# Designing a minibinder against an HD-GYP domain-containing protein

A tyrosine on one of the target's helices offers a binder both an aromatic ring to lie against and a hydroxyl for hydrogen bonding. It belongs to a largely hydrophobic site on a bacterial HD-GYP domain-containing protein.

Target sequence: MVDTIQAVATVVEMRDLYTAGHQLRVAELAFAIAQEMGLGDECANGVYLAGIVHDIGKIHIPAEILSKPAKLSPIEYEMVKTHSQNGYEILKGIEFPWPIAQAVLQHHERMDGSGYPQGLKNENILIEARILAVADVVDSMSSHRPYRAGLGIKLALAEIRKHRGKLYDRAVVDACLKLFREKRFTFSK

Starting binder, 66 residues: RLSPAERKRRVRRAALAAARGPQAELLFHILDAAAMSRRLRRMLAGLYGLSERDFDEVRREILRER

Here is the predicted structure of the unmutated complex.
């Protein structure tokens, strides 16, 4: 029941994943996670900028697919998945002092190798991308309010807790959960 | 070495050229985000060696070209 409602809500909100609002929220959470992990200001600034631009590759995906209110077909889903590679191609020509293009390429990789586009596992995924993966999931799920205000963030935190160490980096999940548990982070409007 | 005014002019010129090139959409996306995030403005101003005020002037000018 919950998984079905989340799937529908995720499809409805895919247009928002392209918006500046989503990207700013992901960037702010990613920054806070990096700081909580003690990774230093350089890493925190890097994940912040990567968060700002992580969905830039969606400009190549038809808007009717991004805004589709129902589940995507397998073919449509494969097209959406290209945004990671498309983002990399856009960003790779820019000399950033941080691994922005690579972090964007990898932000849908999962620790067990089930992610995309390369199927990277564990330490082969950049720490910046591991942070973005958690921040992106949390914002995407918490922006969906199937019943009442506040339930979206609770469901999002349950998701990352449930798949801790399998889909998501343990330390990244622990830092994220701690930020919300201790009320040291709230999404800005 | 470069005066603040000369650095600002060079950054503005480069950003205008980028706004007419193949990375225009990326540039506009980043500058739109900078309008909404002071943290991003400080980071970008620092990267280009500009004050936040000079960065904001350039940012506003470049977004008007869209």
């Amino acid at each position: 029941m919950v998984d079905t409602i989340q799937a529908v809500a995720t499809v409805v909100e895919m247009r928002d994943l392209y918006t500046a609002g989503h990207q700013l929220r992901v960037a702010e959470l990613a920054f806070a996670i990096a700081q909580e992990m003690g990774l230093g200001d350089e890493c925190a600034n890097g994940v912040y900028l990567a968060g700002i631009v992580h969905d830039i590759g969606k400009i190549h995906i038809p808007a009717e697919i991004l805004s589709k209110p129902a589940k995507l077909s397998p073919i449509e889903y494969e097209m959406v998945k290209t945004h990671s590679q498309n983002g990399y191609e856009i960003l790779k020509g820019i000399e950033f002092p941080w691994p922005i293009a690579q972090a964007v390429l990898q932000h849908h990789e999962r620790m067990d190798g089930s992610g995309y586009p390369q199927g990277l596992k564990n330490e082969n995924i950049l720490i910046e991308a591991r942070i973005l993966a958690v921040a992106d999931v949390v914002d995407s799920m918490s922006s969906h309010r199937p019943y009442r205000a506040g339930l979206g963030i609770k469901l999002a935190l349950a998701e990352i807790r449930k798949h801790r160490g399998k889909l998501y980096d343990r330390a990244v999940v622990d830092a994220c959960l701690k930020l919300f548990r201790e009320k040291r982070f709230t999404f800005s409007k | 070495r470069l005066s603040p005014a000369e650095r600002k002019r060079r950054v503005r010129r480069a950003a205008l050229a980028a706004a007419r090139g193949p990375q225009a959409e990326l540039l506009f996306h980043i500058l739109d985000a900078a309008a909404m995030s002071r943290r991003l403005r400080r980071m970008l101003a620092g990267l280009y060696g500009l004050s936040e005020r000079d960065f904001d002037e350039v940012r506003r000018e470049i977004l008007r070209e869209r």

Nothing here was measured; all structures and outcomes are computed predictions.

In the starting model, the binder meets the target mainly through its second and third helices. Each design makes one or two swaps in the parent sequence, meaning the best binder so far. Swapped residues always belong to the binder.

1. Gly46 in helix 3 and Glu65 in helix 4 have no steady contact with the target. In which direction do tyrosine in place of Gly46 and leucine in place of Glu65 shift affinity? Downward; predicted affinity drops, and the parent sequence stays. The design has no reliable placement on the target, so contacts cannot explain the loss.

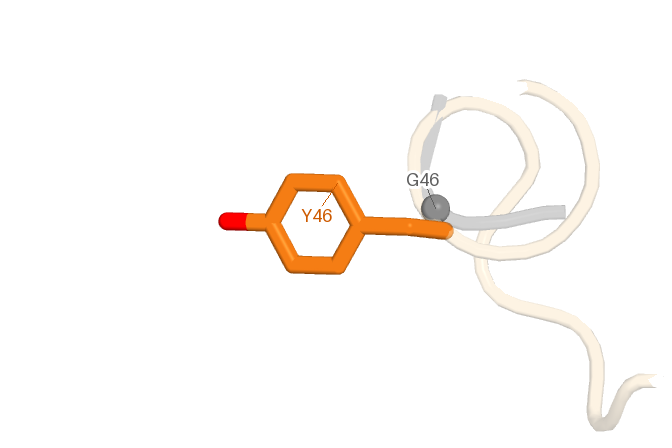
Tyrosine (orange) in place of Gly46 (gray), overlaid on the parent's pose, with no target residue (blue in other close-ups) near enough to draw. These views use one predicted model apiece and draw its polar contacts as dashes; the text counts only contacts that most of the models share.

2. Met43 in helix 3 rests against the target's Asn45 and Tyr48. Would valine in place of Met43 tighten or loosen the grip on the target? Loosen it, by prediction, so the swap is dropped. No dependable bound arrangement emerges. Valine may be too short to fill the space that methionine reaches.

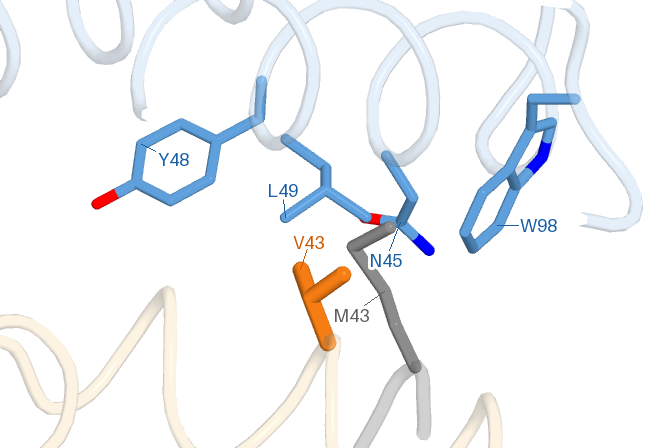
Valine in place of Met43, with target residues Asn45, Tyr48, Leu49 and Trp98.

3. Ala15 in helix 1 makes no lasting contact with the target. Relative to the parent sequence, is a design with leucine in place of Ala15 a tighter or a looser binder? Looser, as computed, and it is set aside. Its position on the target is uncertain. The larger side chain might disturb the binder's own fold, but no contact shows this.

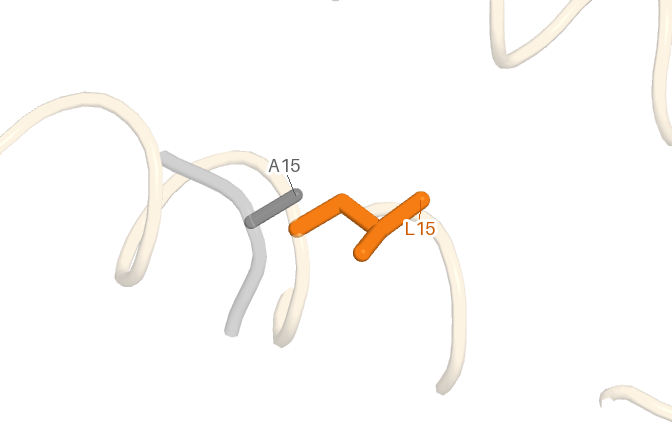
Leucine in place of Ala15, with no target residue close enough to draw.

4. Leu40 in helix 3 sits against the target's Tyr48 and Ile52. Is phenylalanine in place of Leu40 harmful or helpful? Harmful, the prediction suggests, so leucine stays. The complex cannot be modelled with confidence. Both side chains are hydrophobic, which points to the ring's size or flat shape as the difficulty.

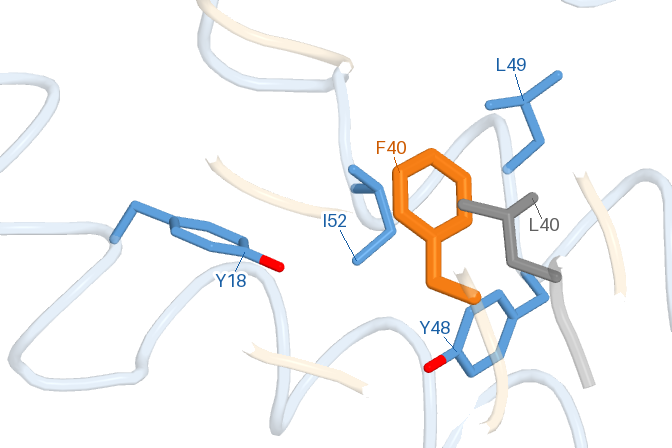
Phenylalanine in place of Leu40, with target residues Tyr18, Tyr48, Leu49 and Ile52.

5. In helix 3, Arg39 lies along the target's Phe31 and Tyr48, while Leu47 touches its Pro97. What consequence do methionine in place of Arg39 and phenylalanine in place of Leu47 have for binding? Predicted binding becomes weaker, and neither swap is kept. No trustworthy pose results. Losing a positive charge beside aromatic rings could matter, as could crowding near the proline, but the two effects cannot be separated.

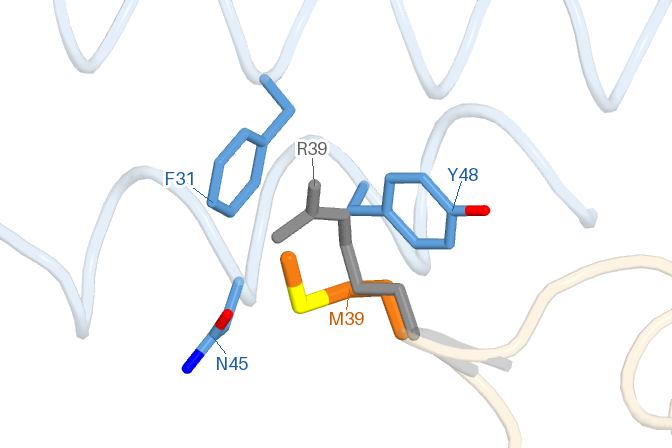
Methionine in place of Arg39, overlaid on the parent's pose, with target residues Phe31, Asn45 and Tyr48.

6. Leu40 still contacts the target's Tyr48 and Ile52. Would a design with glutamate in place of Leu40 bind less well than the parent sequence? Yes, far less well in the prediction, and it is discarded. The binder finds no convincing place on the target. Burying a charge among hydrophobic side chains probably costs glutamate its surrounding water with little in return.

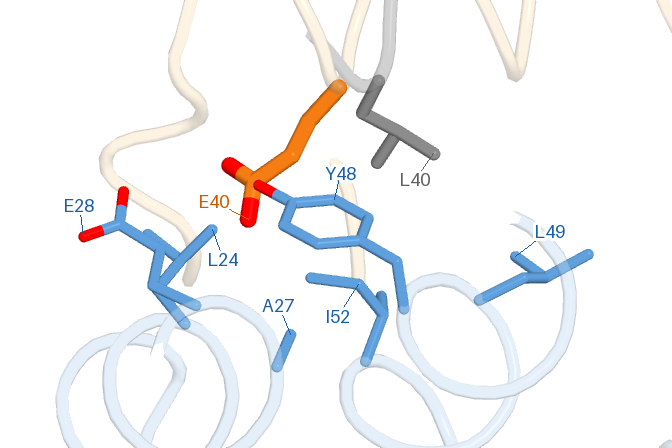
Glutamate in place of Leu40, overlaid on the parent's pose, with target residues including Leu24, Glu28, Tyr48 and Ile52.

7. Leu27 in helix 2 has no steady target contact, and Leu47 in helix 3 touches the target's Pro97. In which direction do isoleucine in place of Leu27 and methionine in place of Leu47 shift affinity? Upward; predicted affinity rises greatly, and this design becomes the parent sequence. Met47 lies against the target's Trp98, Ile27 forms no lasting contact, and the binder's Met43 loses touch with the target's Tyr48. Flexible methionine may fit well against the tryptophan ring, though isoleucine could be helping within the binder. Neither swap can take the credit alone.

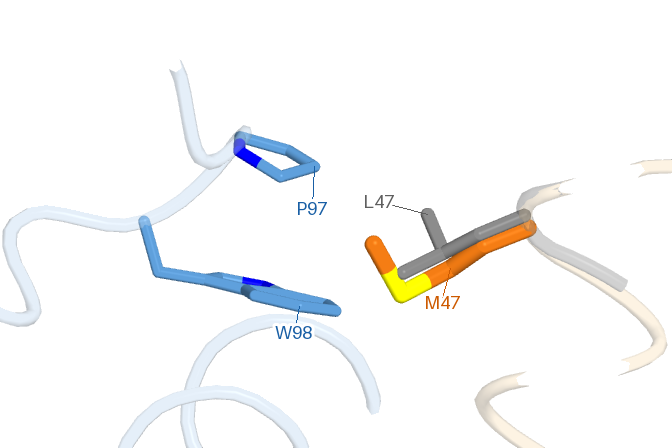
Methionine in place of Leu47, with target residues Pro97 and Trp98.

8. Met43 now touches the target's Asn45, Leu49 and Trp98. Would isoleucine in place of Met43 tighten or loosen the grip? Tighten it, as modelled, and the swap joins the parent sequence. Ile43 keeps the target's Asn45 and Trp98 as partners and trades Leu49 for Tyr48, while the binder's Met47 also reaches the target's Phe96. Isoleucine may supply a firm, branched shape with the reach that valine lacks, although valine was tried in a different parent.

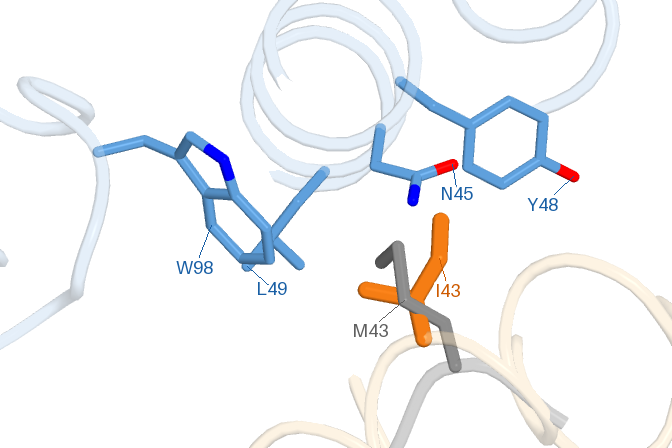
Isoleucine in place of Met43, with target residues Asn45, Tyr48, Leu49 and Trp98.

9. Ile30 in helix 2 meets the target's Val53, and Leu40 meets its Tyr48 and Ile52. With valine in place of Ile30 and tyrosine in place of Leu40, is the design a tighter or a looser binder than the parent sequence? Much looser, by prediction, so both swaps are dropped. How it would sit on the target is unclear. Trouble with another ring at position 40 would agree with design 4, but shortening residue 30 may contribute.

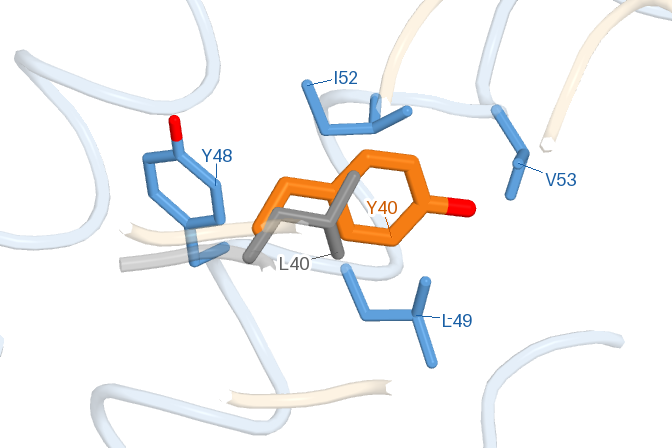
Tyrosine in place of Leu40, with target residues Tyr48, Leu49, Ile52 and Val53.

10. Leu26 in helix 2 nestles among the target's Val53, Ile56, Ile90 and Leu91, and Arg39 lies along its Phe31 and Tyr48. Is methionine in place of Leu26, together with lysine in place of Arg39, harmful or helpful? Very harmful, the computation indicates, and the parent sequence stands. Lys39 keeps both aromatic partners. Met26 retains the target's Ile90 and Leu91 and adds Ile94, but leaves Val53 and Ile56. The binder's Ala33 and Met47 also lose the target's Ile52 and Trp98, respectively. Leucine's branched tip may seat the helix better, though lysine could share the blame.

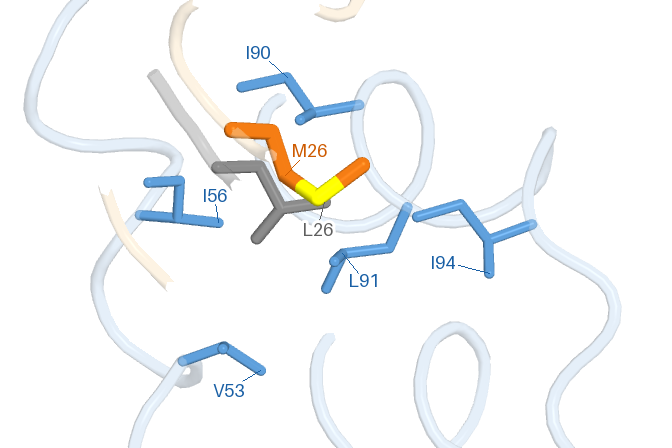
Methionine in place of Leu26, with target residues Val53, Ile56, Ile90, Leu91 and Ile94.

11. Leu26 occupies that same hydrophobic cluster, while Ser37, in the loop after helix 2, hydrogen-bonds to the target's Tyr48. What consequence do asparagine in place of Leu26 and asparagine in place of Ser37 have for binding? Modelled binding becomes far weaker, and the design is set aside. The binder adopts a different pose, with Asn37 bonding to the same tyrosine but Asn26 lying against the target's Ala9 and Thr10. A polar amide probably suits the cluster poorly, although neither swap is tested alone.

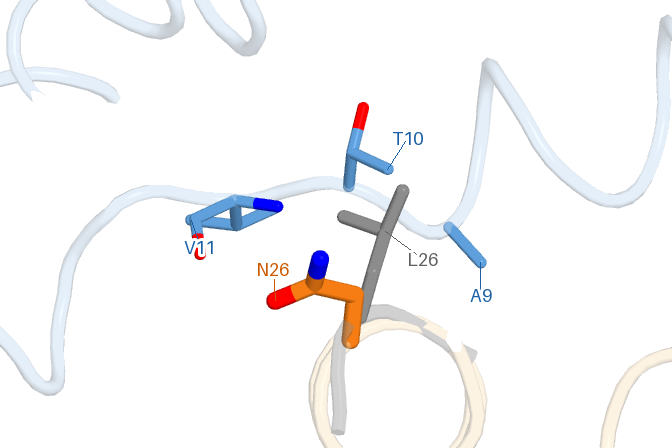
Asparagine in place of Leu26, with the parent binder overlaid on this design's pose, beside target residues Ala9, Thr10 and Val11.

12. Glu65 in helix 4 has no regular partner on the target. Would a design with leucine in place of Glu65 bind less well than the parent sequence? No, it is expected to bind about as well, and the parent sequence is retained. Leu65 also lacks a steady contact, which may explain the tolerance. The binder's His29 gains a hydrogen bond to the target's Gln23 without evident benefit. The result casts suspicion on the tyrosine in design 1, though the parents differ.

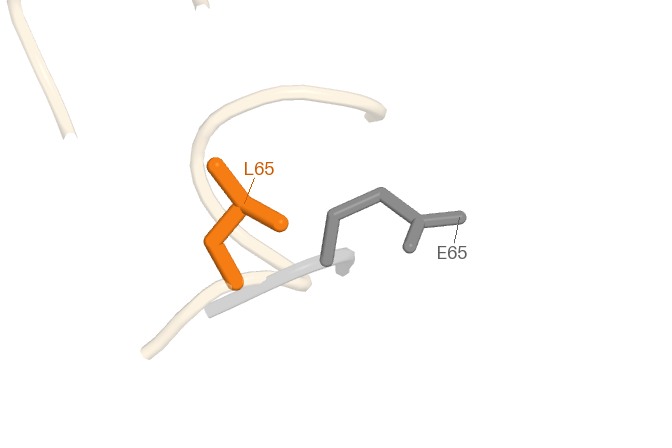
Leucine in place of Glu65, with no target residue near enough to show.

13. Ile30 touches the target's Val53, and Ile43 touches its Asn45, Tyr48 and Trp98. In which direction do tyrosine in place of Ile30 and glycine in place of Ile43 shift affinity? Downward; computed affinity drops steeply, so both isoleucines stay. No reliable complex emerges. Tyrosine may crowd the interface, while glycine removes a hydrophobic side chain and tends to destabilize helices. Either or both could be responsible.

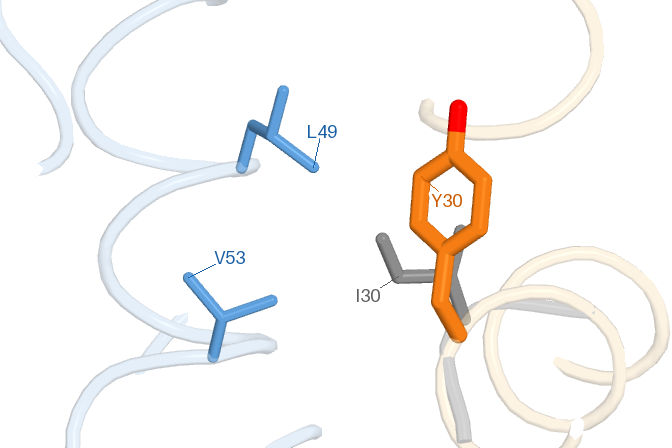
Tyrosine in place of Ile30, overlaid on the parent's pose, with target residues Leu49 and Val53.

14. The binder's Gln23, in a loop, hydrogen-bonds to the backbone of the target's Ile90 and touches its Ile94. Ala33 in helix 2 meets the target's Ile52. Would histidine in place of Gln23 and isoleucine in place of Ala33 tighten or loosen the grip? Loosen it, by prediction, and neither is carried forward. His23 only grazes the target's Ile90, while Ile33 reaches its Ala20, Leu24 and Ile52. The binder's Leu26 loses the target's Val53, and the binder's His29 loses both its packing and its backbone hydrogen bond with the target's Ile52. Bulk at position 33 may push helix 2 away, though the lost bond at position 23 could matter too.

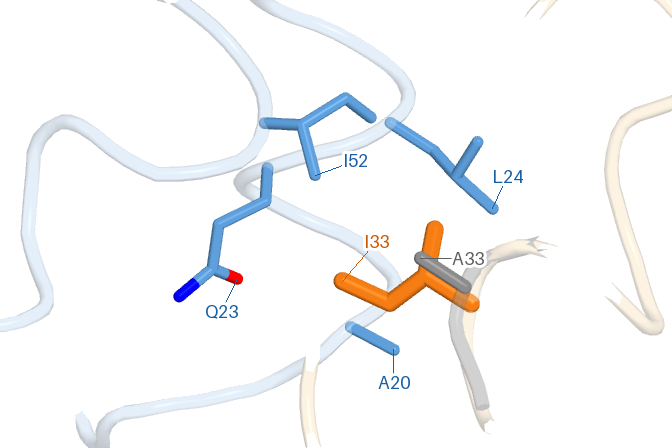
Isoleucine in place of Ala33, with target residues Ala20, Gln23, Leu24 and Ile52.

15. Leu40 remains against the target's Tyr48 and Ile52. Relative to the parent sequence, is a design with valine in place of Leu40 a tighter or a looser binder? Far looser, as modelled, so leucine is kept. Val40 touches the same two residues, and the binder's Met36 adds a contact with the target's Ala20, so the contacts do not explain the drop. The shorter side chain may fill the space less completely, and valine favors helices less than leucine does.

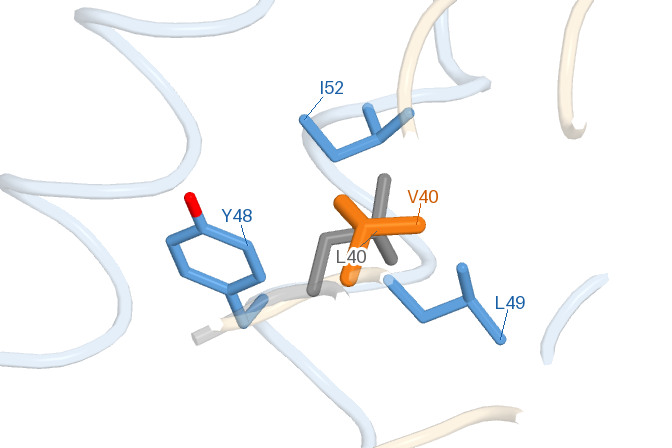
Valine in place of Leu40, with target residues Tyr48, Leu49 and Ile52.

Design 8 is the best overall, carrying isoleucine in place of Leu27, isoleucine in place of Met43 and methionine in place of Leu47. It is predicted to bind far better than the starting binder, and its interface is modelled with confidence.

Final sequence: RLSPAERKRRVRRAALAAARGPQAELIFHILDAAAMSRRLRRILAGMYGLSERDFDEVRREILRER

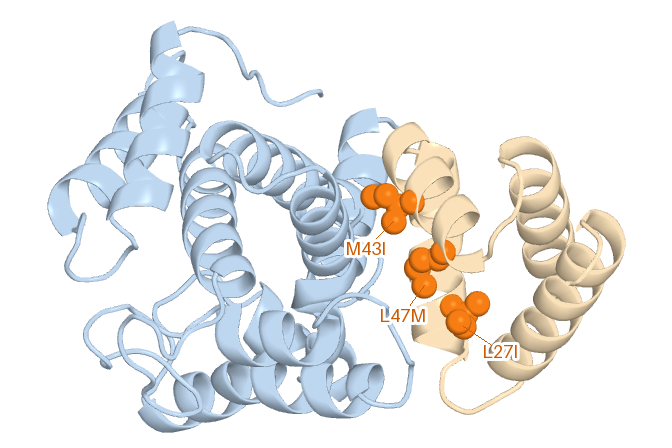
The whole final complex, with the target pale blue, the binder pale orange and the side chains that differ from the start as orange spheres.

The predictions favor a binder that lays closely fitted hydrophobic side chains along this site. On helix 2, Leu26 fills the target's cluster of Val53, Ile56, Ile90 and Leu91, Ile30 covers its Val53, and small Ala33 sits against its Ile52. On helix 3, leucine is preferred at position 40 over every replacement tried, and isoleucine at position 43 spans the target's Tyr48 and Trp98. The binder's Met47, introduced together with Ile27, reaches the target loop from Phe96 to Trp98.

Around this core, the favored design keeps hydrogen bonds from its Gln23 and His29 to the target's backbone and from its Ser37 to the target's Tyr48, with its Arg39 beside the target's Phe31 and Tyr48. The predictions argue against aromatic, acidic or shorter side chains at binder position 40, valine at 43 and leucine at 15. On the less certain evidence of paired swaps, they also discourage methionine or asparagine at 26, a change of size at 30, added bulk at 33 and glycine at 43.